# Nanobody design against a *Rhodoblastus acidophilus* phage tail assembly protein

Target, the phage tail assembly protein or possibly one domain of it: MTSRKFRTEGRRPMIPNNPNNSTVIPAPLPVATVNLSRPLMTHKGQVTSLELREPLAGSFFDHAEPFKIRVKDGRVDFDYDNAAMMRFLADMCGHDVTVLRGLAARDYMTVRTAVTDIILGLTGTEENPTNS

Starting nanobody, numbered sequentially like the target: QVQLQESGGGLVQPGGSLRLSCAASGRTLSKYQASWFRQAPGKEREFVAVAIGSNAPSFYADSVQGRFTVSRDDAKNTVYLQMNSLKPEDTAVYYCAIRPLYATADSFDYWGQGTQVTVSA

A model of the two together, with the target as the first chain:
Amino acid sequence: MTSRKFRTEGRRPMIPNNPNNSTVIPAPLPVATVNLSRPLMTHKGQVTSLELREPLAGSFFDHAEPFKIRVKDGRVDFDYDNAAMMRFLADMCGHDVTVLRGLAARDYMTVRTAVTDIILGLTGTEENPTNS
Amino acid sequence: QVQLQESGGGLVQPGGSLRLSCAASGRTLSKYQASWFRQAPGKEREFVAVAIGSNAPSFYADSVQGRFTVSRDDAKNTVYLQMNSLKPEDTAVYYCAIRPLYATADSFDYWGQGTQVTVSA
């Protein structure tokens, strides 16, 4: 679940002194910033960039995989699930999917690339010489 | 207008090593996956290795697995193919190619002009 769902008043904390209730771990610092070509309208006004942080394990439990890598005939292709990608983006930038639906398509493509880059960085290195 | 320039080919004895380089201009390699293909005389071009990006694993054709290593230096806009334990059947023109980093099935490939590798006693 996203951190936005863990704001519960009166629930017993599972971890000592956790103001967000239960097992919530504080979100990591942003690891990427994506500048938007068109401002995104939010209830707090316009935003001109998205700050992305690494997804937590909860995103992988709660959502389908945002992409799969397919290797065939010497070509490496990414098969995207854009609905799942949008849910990962929401978790990673802190804006609701309803707000993110307002992204310009070119901005979504840029952000999708950035999210893909972050997720791939969780699982390997660029120099794995024998991984086939 | 993208240009890919391969270098490092040559004549080598069986069991020897070569390192191929592919320098890109007109495009920033960090936005592309980079791969090596080869074509022997009278044969169809075949896949050798791919470096998807700095955060993703590399993949190799079965015939070169364990002997060849692809790597990239995005700061130098260059991809490399280290070829060890070379065999006569590795003789071919080697081509580098790029396509978008997170390409889908219909993305374009851009190709270099190739460099000759000859493995013979």

All structures and effects on binding described here are computed predictions, not laboratory measurements.

## Round 1

Ser107Ala and Asp109Phe, both in the binder's CDR3, are predicted to strengthen binding. Asp109 forms a salt bridge with target Arg75, whereas Phe109 rests against that arginine, and Ala107 adds a light touch on it. An aromatic ring can lie along an arginine's flat guanidinium group, which may repay the lost charge pair, though the replacements are not tested separately. Both enter the incumbent.

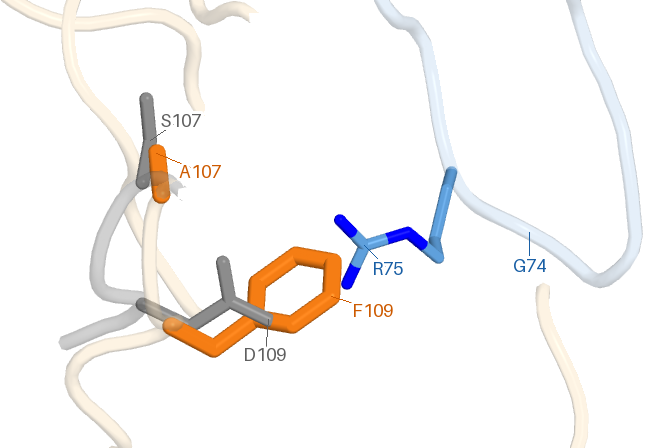
Asp109Phe and Ser107Ala near target Gly74 and Arg75, with old side chains in gray, new ones in orange and target residues in blue. These views use one predicted model apiece and draw its polar contacts as dashes; the text follows the consensus of the predictions, so the two can differ.

## Round 2

With Asn55Gln in CDR2 and Tyr102Trp in CDR3, the binder is far less likely to bind, by the model. In the incumbent, both residues hydrogen-bond to target Asp117, and Tyr102 also nestles among Phe78, Thr113, Thr116 and Leu120. The variant cannot be placed reliably, so it is only an inference that the larger side chains fit this site poorly. The incumbent stays.

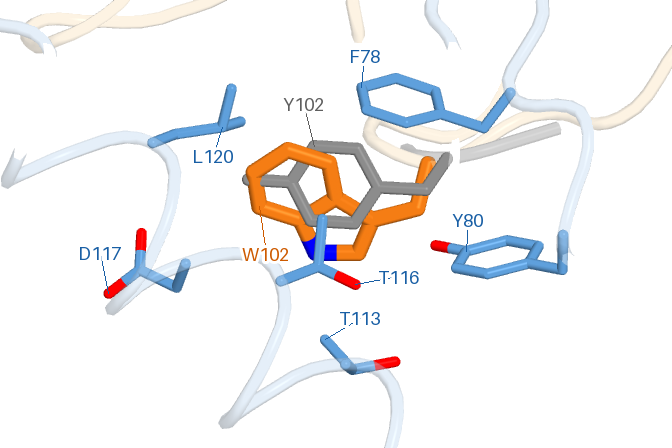
Tyr102Trp with target Phe78, Thr113, Thr116, Asp117 and Leu120.

## Round 3

Ile52Leu in CDR2 and Tyr102Pro rank lower than the incumbent. Leu52 keeps target Val76 but loses Phe78. Pro102 meets target Phe78, Tyr80 and Thr113, giving up Thr116, Leu120 and the hydrogen bond to Asp117. Proline has neither tyrosine's reach nor its hydroxyl, and fresh contacts from binder Gln33 and Leu101 apparently do not compensate.

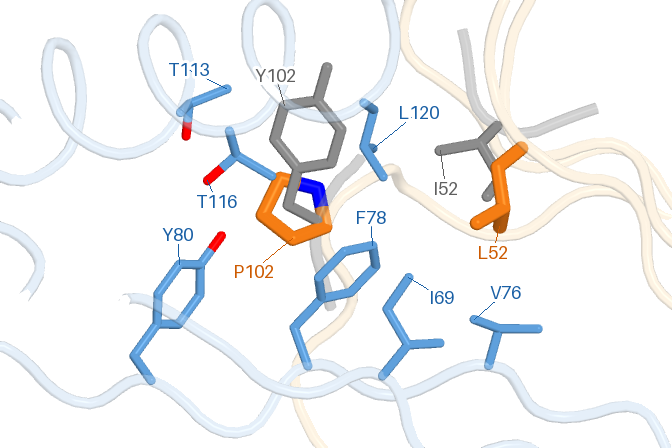
Tyr102Pro and Ile52Leu with target Val76, Phe78, Tyr80 and Thr113.

## Round 4

The pair Ile52Trp and Ala103Phe is predicted to weaken binding greatly. In the incumbent, Ile52 lies against target Val76 and Phe78, and CDR3's Ala103 makes a backbone-to-backbone hydrogen bond with Phe78. Bulky rings at these positions could crowd the target strand, but the model finds no dependable arrangement in which to check this.

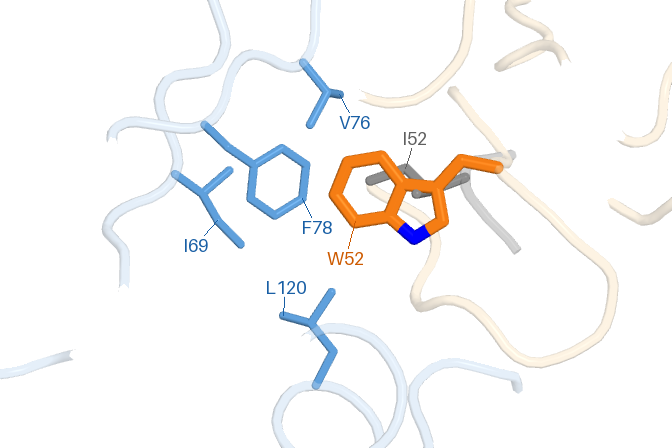
Ile52Trp with target Ile69, Val76, Phe78 and Leu120.

## Round 5

Arg99Met and Thr104Ser, in CDR3, make the binder less likely to bind, by the model. Arg99 sits near the like charge of target Arg75, but forms a salt bridge with Asp77 and a hydrogen bond to the Val76 backbone. Met99 only leans on Arg75. Ser104 trades contact with target Tyr80 for a backbone hydrogen bond to Arg75, and binder Ala103 loses its bond to Phe78. Relieving the repulsion seems not to cover these losses.

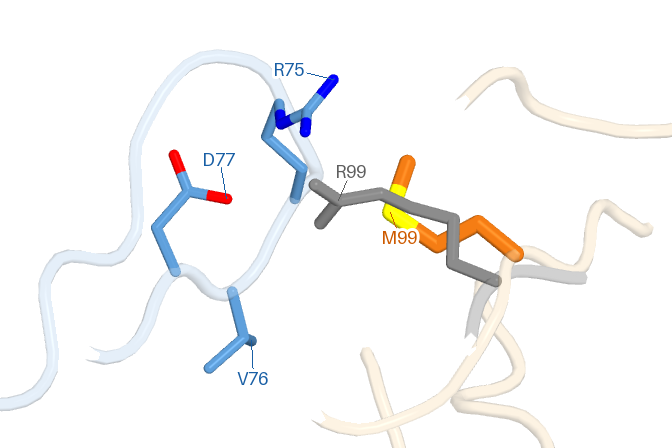
Arg99Met with target Arg75, Val76 and Asp77.

## Round 6

A variant combining Ala56Ser in CDR2 with Thr104Asp and Ala105Asn in CDR3 ranks lower. Ser56 sits more firmly against target Leu120, and Asp104 leaves Tyr80 for a salt bridge with Arg112. Asn105 loses the backbone hydrogen bond to target Arg75 and only grazes Asp77. Polar groups pay to shed water, which may cancel the value of the new charge pair.

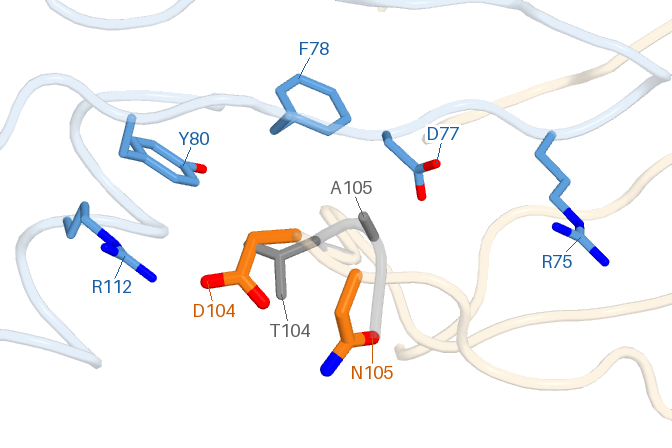
Thr104Asp and Ala105Asn with target Arg75, Asp77, Tyr80 and Arg112.

## Round 7

Leu101Ile, Thr104Pro and Phe108Gly, all in CDR3, together rank higher and are carried forward. Ile101 presses against target Phe78, which leucine only brushed. Pro104 leaves target Tyr80 and skims Asp77, while position 108 makes no lasting contact before or after.

The binder also settles differently. Its Ser35 gains a hydrogen bond to the target's Gly74 backbone, Gln33 meets Val76 and Phe37 reaches Asp73. Binder Ile52 and Ala103 release target Phe78, and Tyr102 releases Leu120. Proline restricts a backbone and glycine frees it, so a reshaped loop may underlie the gain.

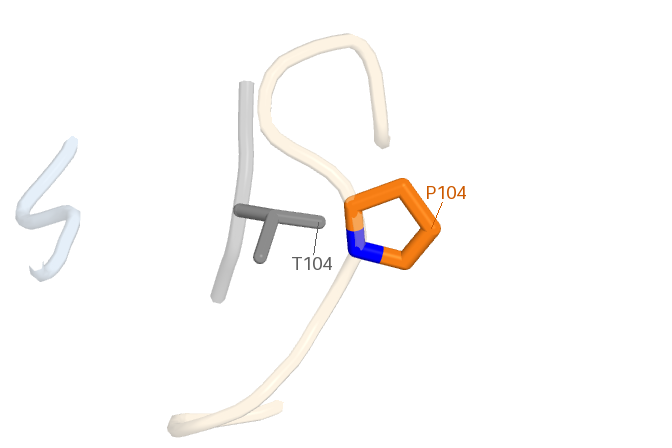
Thr104Pro, with the old binder laid onto the new pose and no target residue close enough to be drawn.

## Round 8

Ser58Gly and Phe59Leu in CDR2, together with Arg99Leu, are predicted to weaken binding sharply. Gly58 loses a backbone hydrogen bond with target Glu127. Phe59 covers target Ile69 and Val71, whereas the smaller leucine only skims Val71 and Val76. Leu99 stays against target Arg75 but cannot bond to Val76 or Asp77. The binder moves and forfeits the bond from its Ser35 to Gly74, so several losses probably add up.

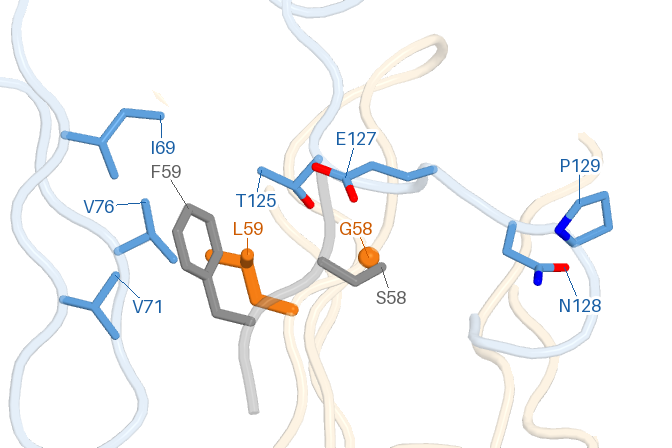
Phe59Leu and Ser58Gly with target Ile69, Val71, Val76 and Glu127.

## Round 9

By the model, Ala103Gly and Ala105Ser in CDR3 make the binder more likely to bind. Gly103 gives up a faint contact with target Asp77, and Ser105 brushes Arg75 and Asp77 just as alanine did. The contacts do not explain the gain, although extra freedom beside binder Pro104 might ease the loop's shape. This variant becomes the incumbent.

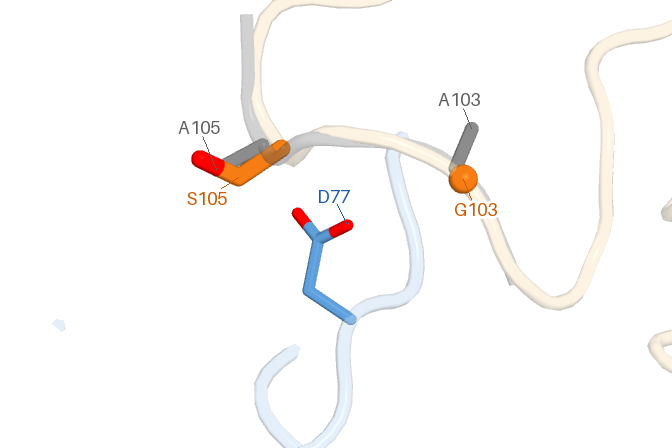
Ala105Ser and Ala103Gly near target Asp77.

## Round 10

The combination of Pro57Ile and Phe59Leu in CDR2 with Asp106Phe in CDR3 ranks far lower. Pro57 rests on target Leu120 and Gly124, while isoleucine keeps only Leu120. Leu59 again loses Ile69, and position 106 remains marginal to target Arg75. The binder's Ala56 also leaves Leu120, and its Ser35 no longer bonds to Gly74. A looser CDR2 fit is the likely cost.

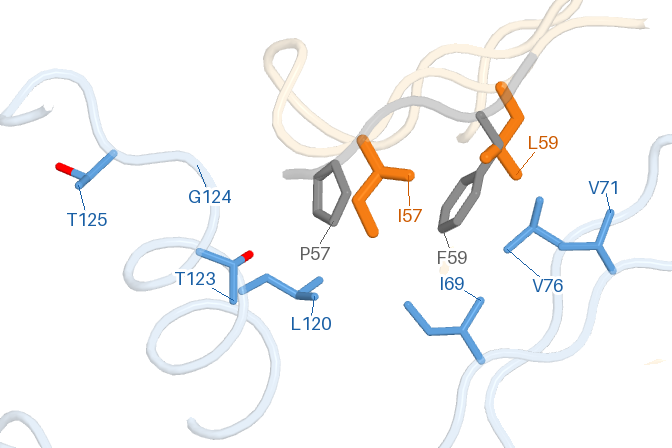
Pro57Ile and Phe59Leu with target Ile69, Val71, Leu120 and Gly124.

## Round 11

Binding is predicted to weaken with Ser58Trp and Gly108Gln. Ser58 lightly touches target Glu126; tryptophan instead lies against Thr125, and neighbouring binder Pro57 loses Gly124. Gln108, like glycine, only grazes target Arg75. The large ring may gain its contact by displacing a better one.

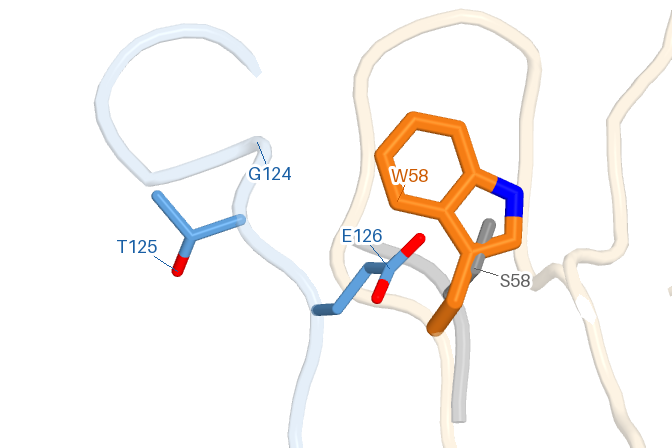
Ser58Trp with target Gly124, Thr125 and Glu126.

## Round 12

Arg99Lys and Asp106Glu preserve both charges and rank lower. Lys99 keeps the salt bridge with target Asp77 and still lies against Arg75, but drops the hydrogen bond to the Val76 backbone. Glu106 remains peripheral, and binder Ser105 gains a backbone bond to Arg75. Arginine's branched tip can serve Asp77 and the backbone at once, which suggests that charge alone is insufficient here.

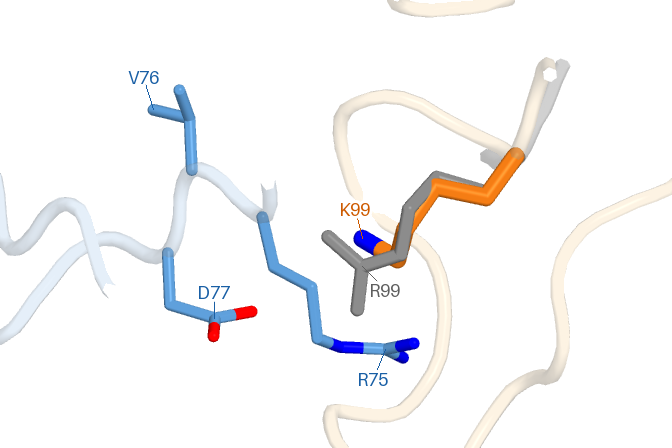
Arg99Lys with target Arg75, Val76 and Asp77.

## Round 13

Gln33Tyr in CDR1 and Ala107Asp leave the binder less likely to bind, by the model. Tyr33 retains the hydrogen bond to the target's Val76 backbone and adds contact with Arg75. Asp107 keeps its backbone bond to Arg75 without forming a salt bridge. However, the binder repositions: its Arg99 loses target Val76 and Asp77, and its Pro57 loses Gly124. These indirect losses probably outweigh new contacts from binder Phe47 and Val50 to target Val71.

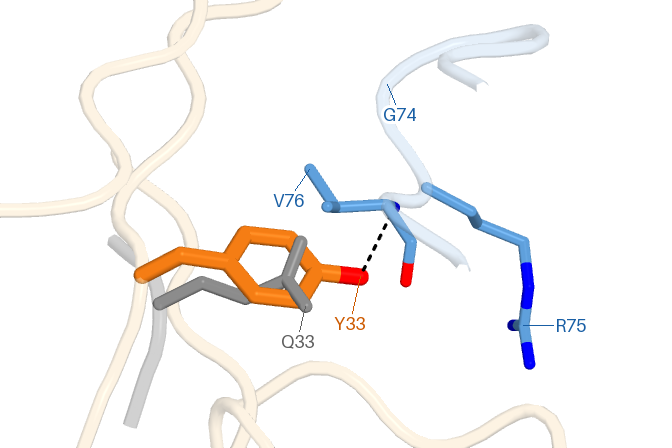
Gln33Tyr with target Gly74, Arg75 and Val76.

## Round 14

Ile52Val, Arg99Ile and Tyr102Phe are predicted to weaken binding substantially. Val52 still meets target Val76, but Ile99 keeps only Arg75. Phe102 stays against target Phe78, Thr113 and Thr116, yet lacks a hydroxyl to bond with Asp117. The binder shifts, and leaving both target aspartates without these partners is a plausible cause of the drop.

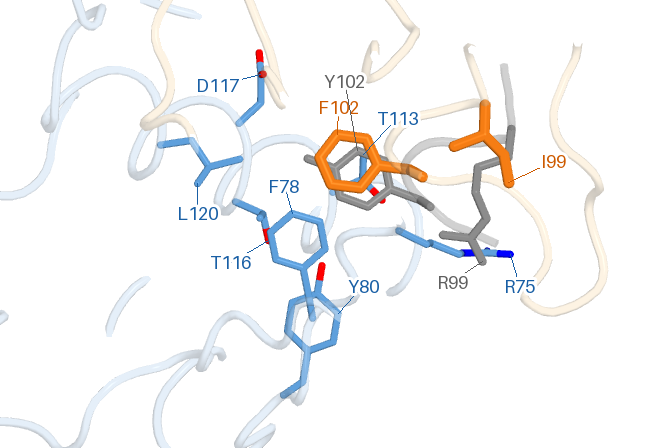
Tyr102Phe and Arg99Ile with target Arg75, Phe78, Thr113, Thr116 and Asp117.

## Round 15

With Ser35Lys in CDR1 and Pro57Ser and Ser58Ala in CDR2, the design ranks much lower. The model gives no trustworthy placement, so the new contacts are unknown. Lysine may be too long where serine bonds to the target's Gly74 backbone, and Ser57 lacks the ring that rests on Leu120 and Gly124. Ser58 has only a slight contact to lose.

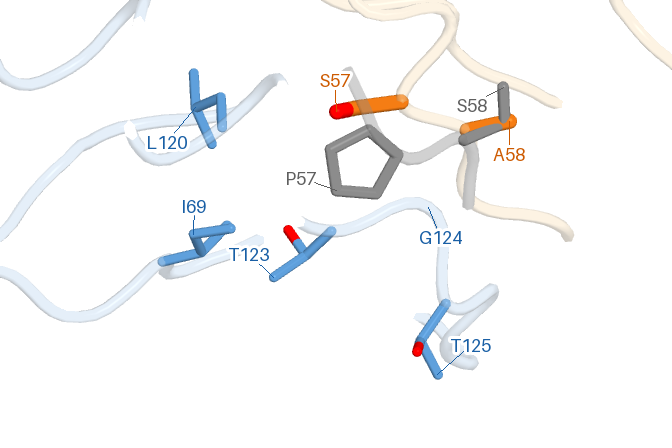
Pro57Ser and Ser58Ala near target Leu120 and Gly124, with the variant laid onto the earlier design's pose.

## Round 16

The model finds a variant with Ser35Asn and Pro57Ala less likely to bind. Asn35 preserves the hydrogen bond to target Gly74, and binder Gln33 adds another. Ala57, though, makes only glancing contact with Leu120 and Gly124. The contacts point toward the missing proline ring, although neither replacement is isolated.

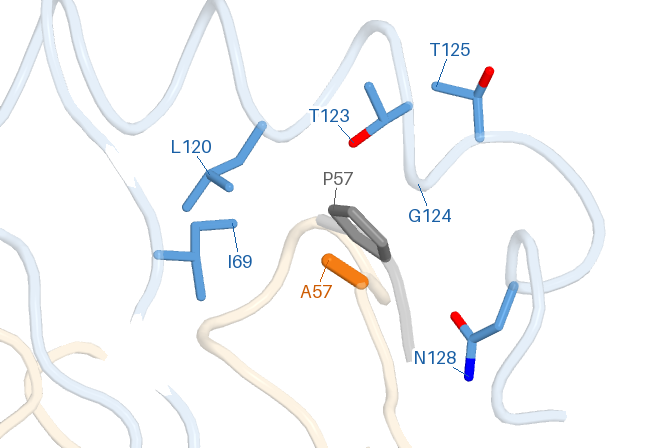
Pro57Ala with target Leu120, Thr123 and Gly124.

## Round 17

Tyr102Arg and Gly108Glu bring a large predicted weakening of binding. Arg102 forms a salt bridge with target Asp117 and keeps Phe78 and Thr113, but loses Thr116. Glu108 finds no stable partner, and binder Ala56 and Pro57 come away from target Leu120, with Pro57 also leaving Gly124. A complementary charge appears to be a poor substitute for tyrosine's shape.

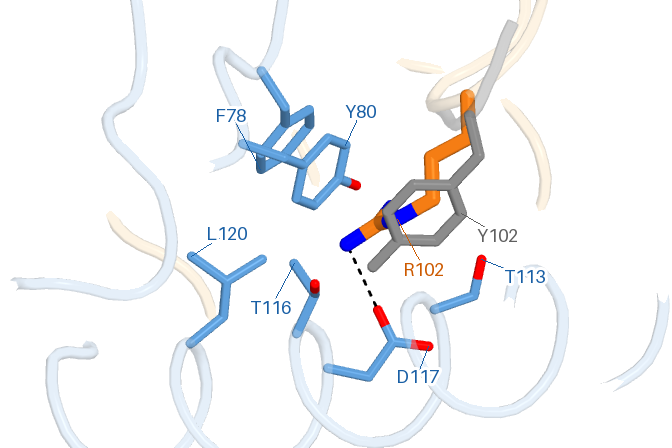
Tyr102Arg with target Phe78, Thr113, Thr116 and Asp117.

## Round 18

Phe59Val and Tyr102Asp rank far below the incumbent, and the complex cannot be modelled with confidence. Valine is probably too short to cover target Ile69 and Val71. Aspartate removes the ring beside target Phe78 and would bring a negative charge near Asp117.

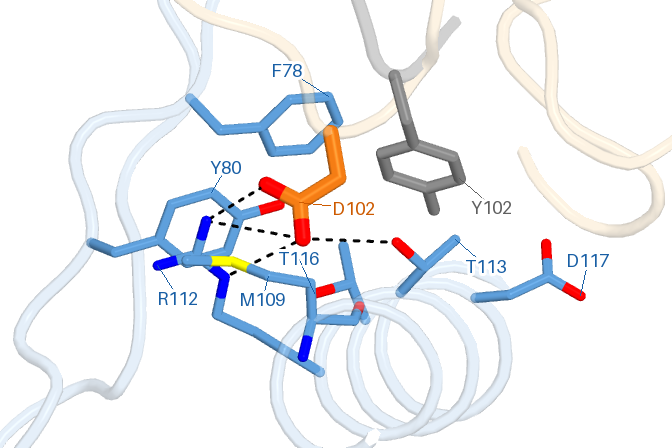
Tyr102Asp with target Phe78, Thr113, Thr116 and Asp117.

## The final design

The round 9 incumbent is the best overall, ranking far higher than the start, with a confidently predicted interface. It carries Leu101Ile, Ala103Gly, Thr104Pro, Ala105Ser, Ser107Ala, Phe108Gly and Asp109Phe, all in CDR3.

Final sequence: QVQLQESGGGLVQPGGSLRLSCAASGRTLSKYQASWFRQAPGKEREFVAVAIGSNAPSFYADSVQGRFTVSRDDAKNTVYLQMNSLKPEDTAVYYCAIRPIYGPSDAGFYWGQGTQVTVSA

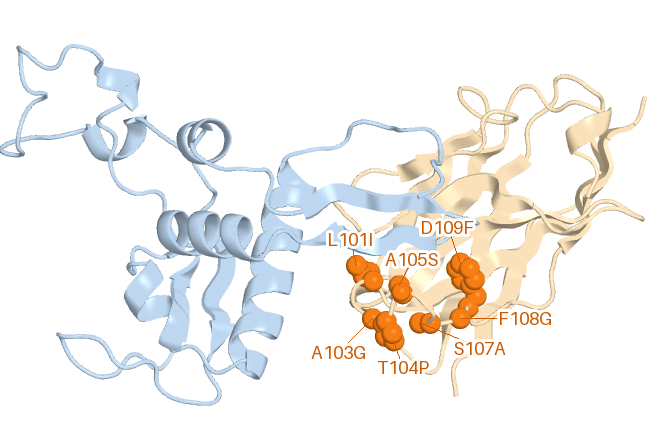
The whole final complex, with the target in pale blue, the binder in pale orange and side chains that differ from the start as orange spheres.

## What this target wants

Because the replacements come in groups, individual preferences are inferences. Along target Gly74 to Phe78, the predictions favor polar partners for the backbone: Gln33, a compact Ser35, and Arg99, which also pairs with Asp77. Nonpolar binder residues surround them, with Phe37 and Phe47 on Gly74, Val50 and Ile52 on Val76, Ile101 on Phe78 and Phe109 on Arg75.

At the target helix, the predictions favor Tyr102, whose ring fits among Phe78, Thr113 and Thr116 while its hydroxyl suits Asp117. In CDR2 they favor Ala56 and Pro57 against target Leu120, with the proline reaching Gly124, and a full aromatic Phe59 over Ile69 and Val71. Binder positions 103 to 108 do best with mostly small residues and a proline at 104.

The predictions argue against replacing Arg99 or Tyr102, even conservatively, against shrinking Phe59 or removing the Pro57 ring, and against bulk at binder positions 35, 52, 58 and 103. A new salt bridge is a poor bargain when it comes at the expense of close fit.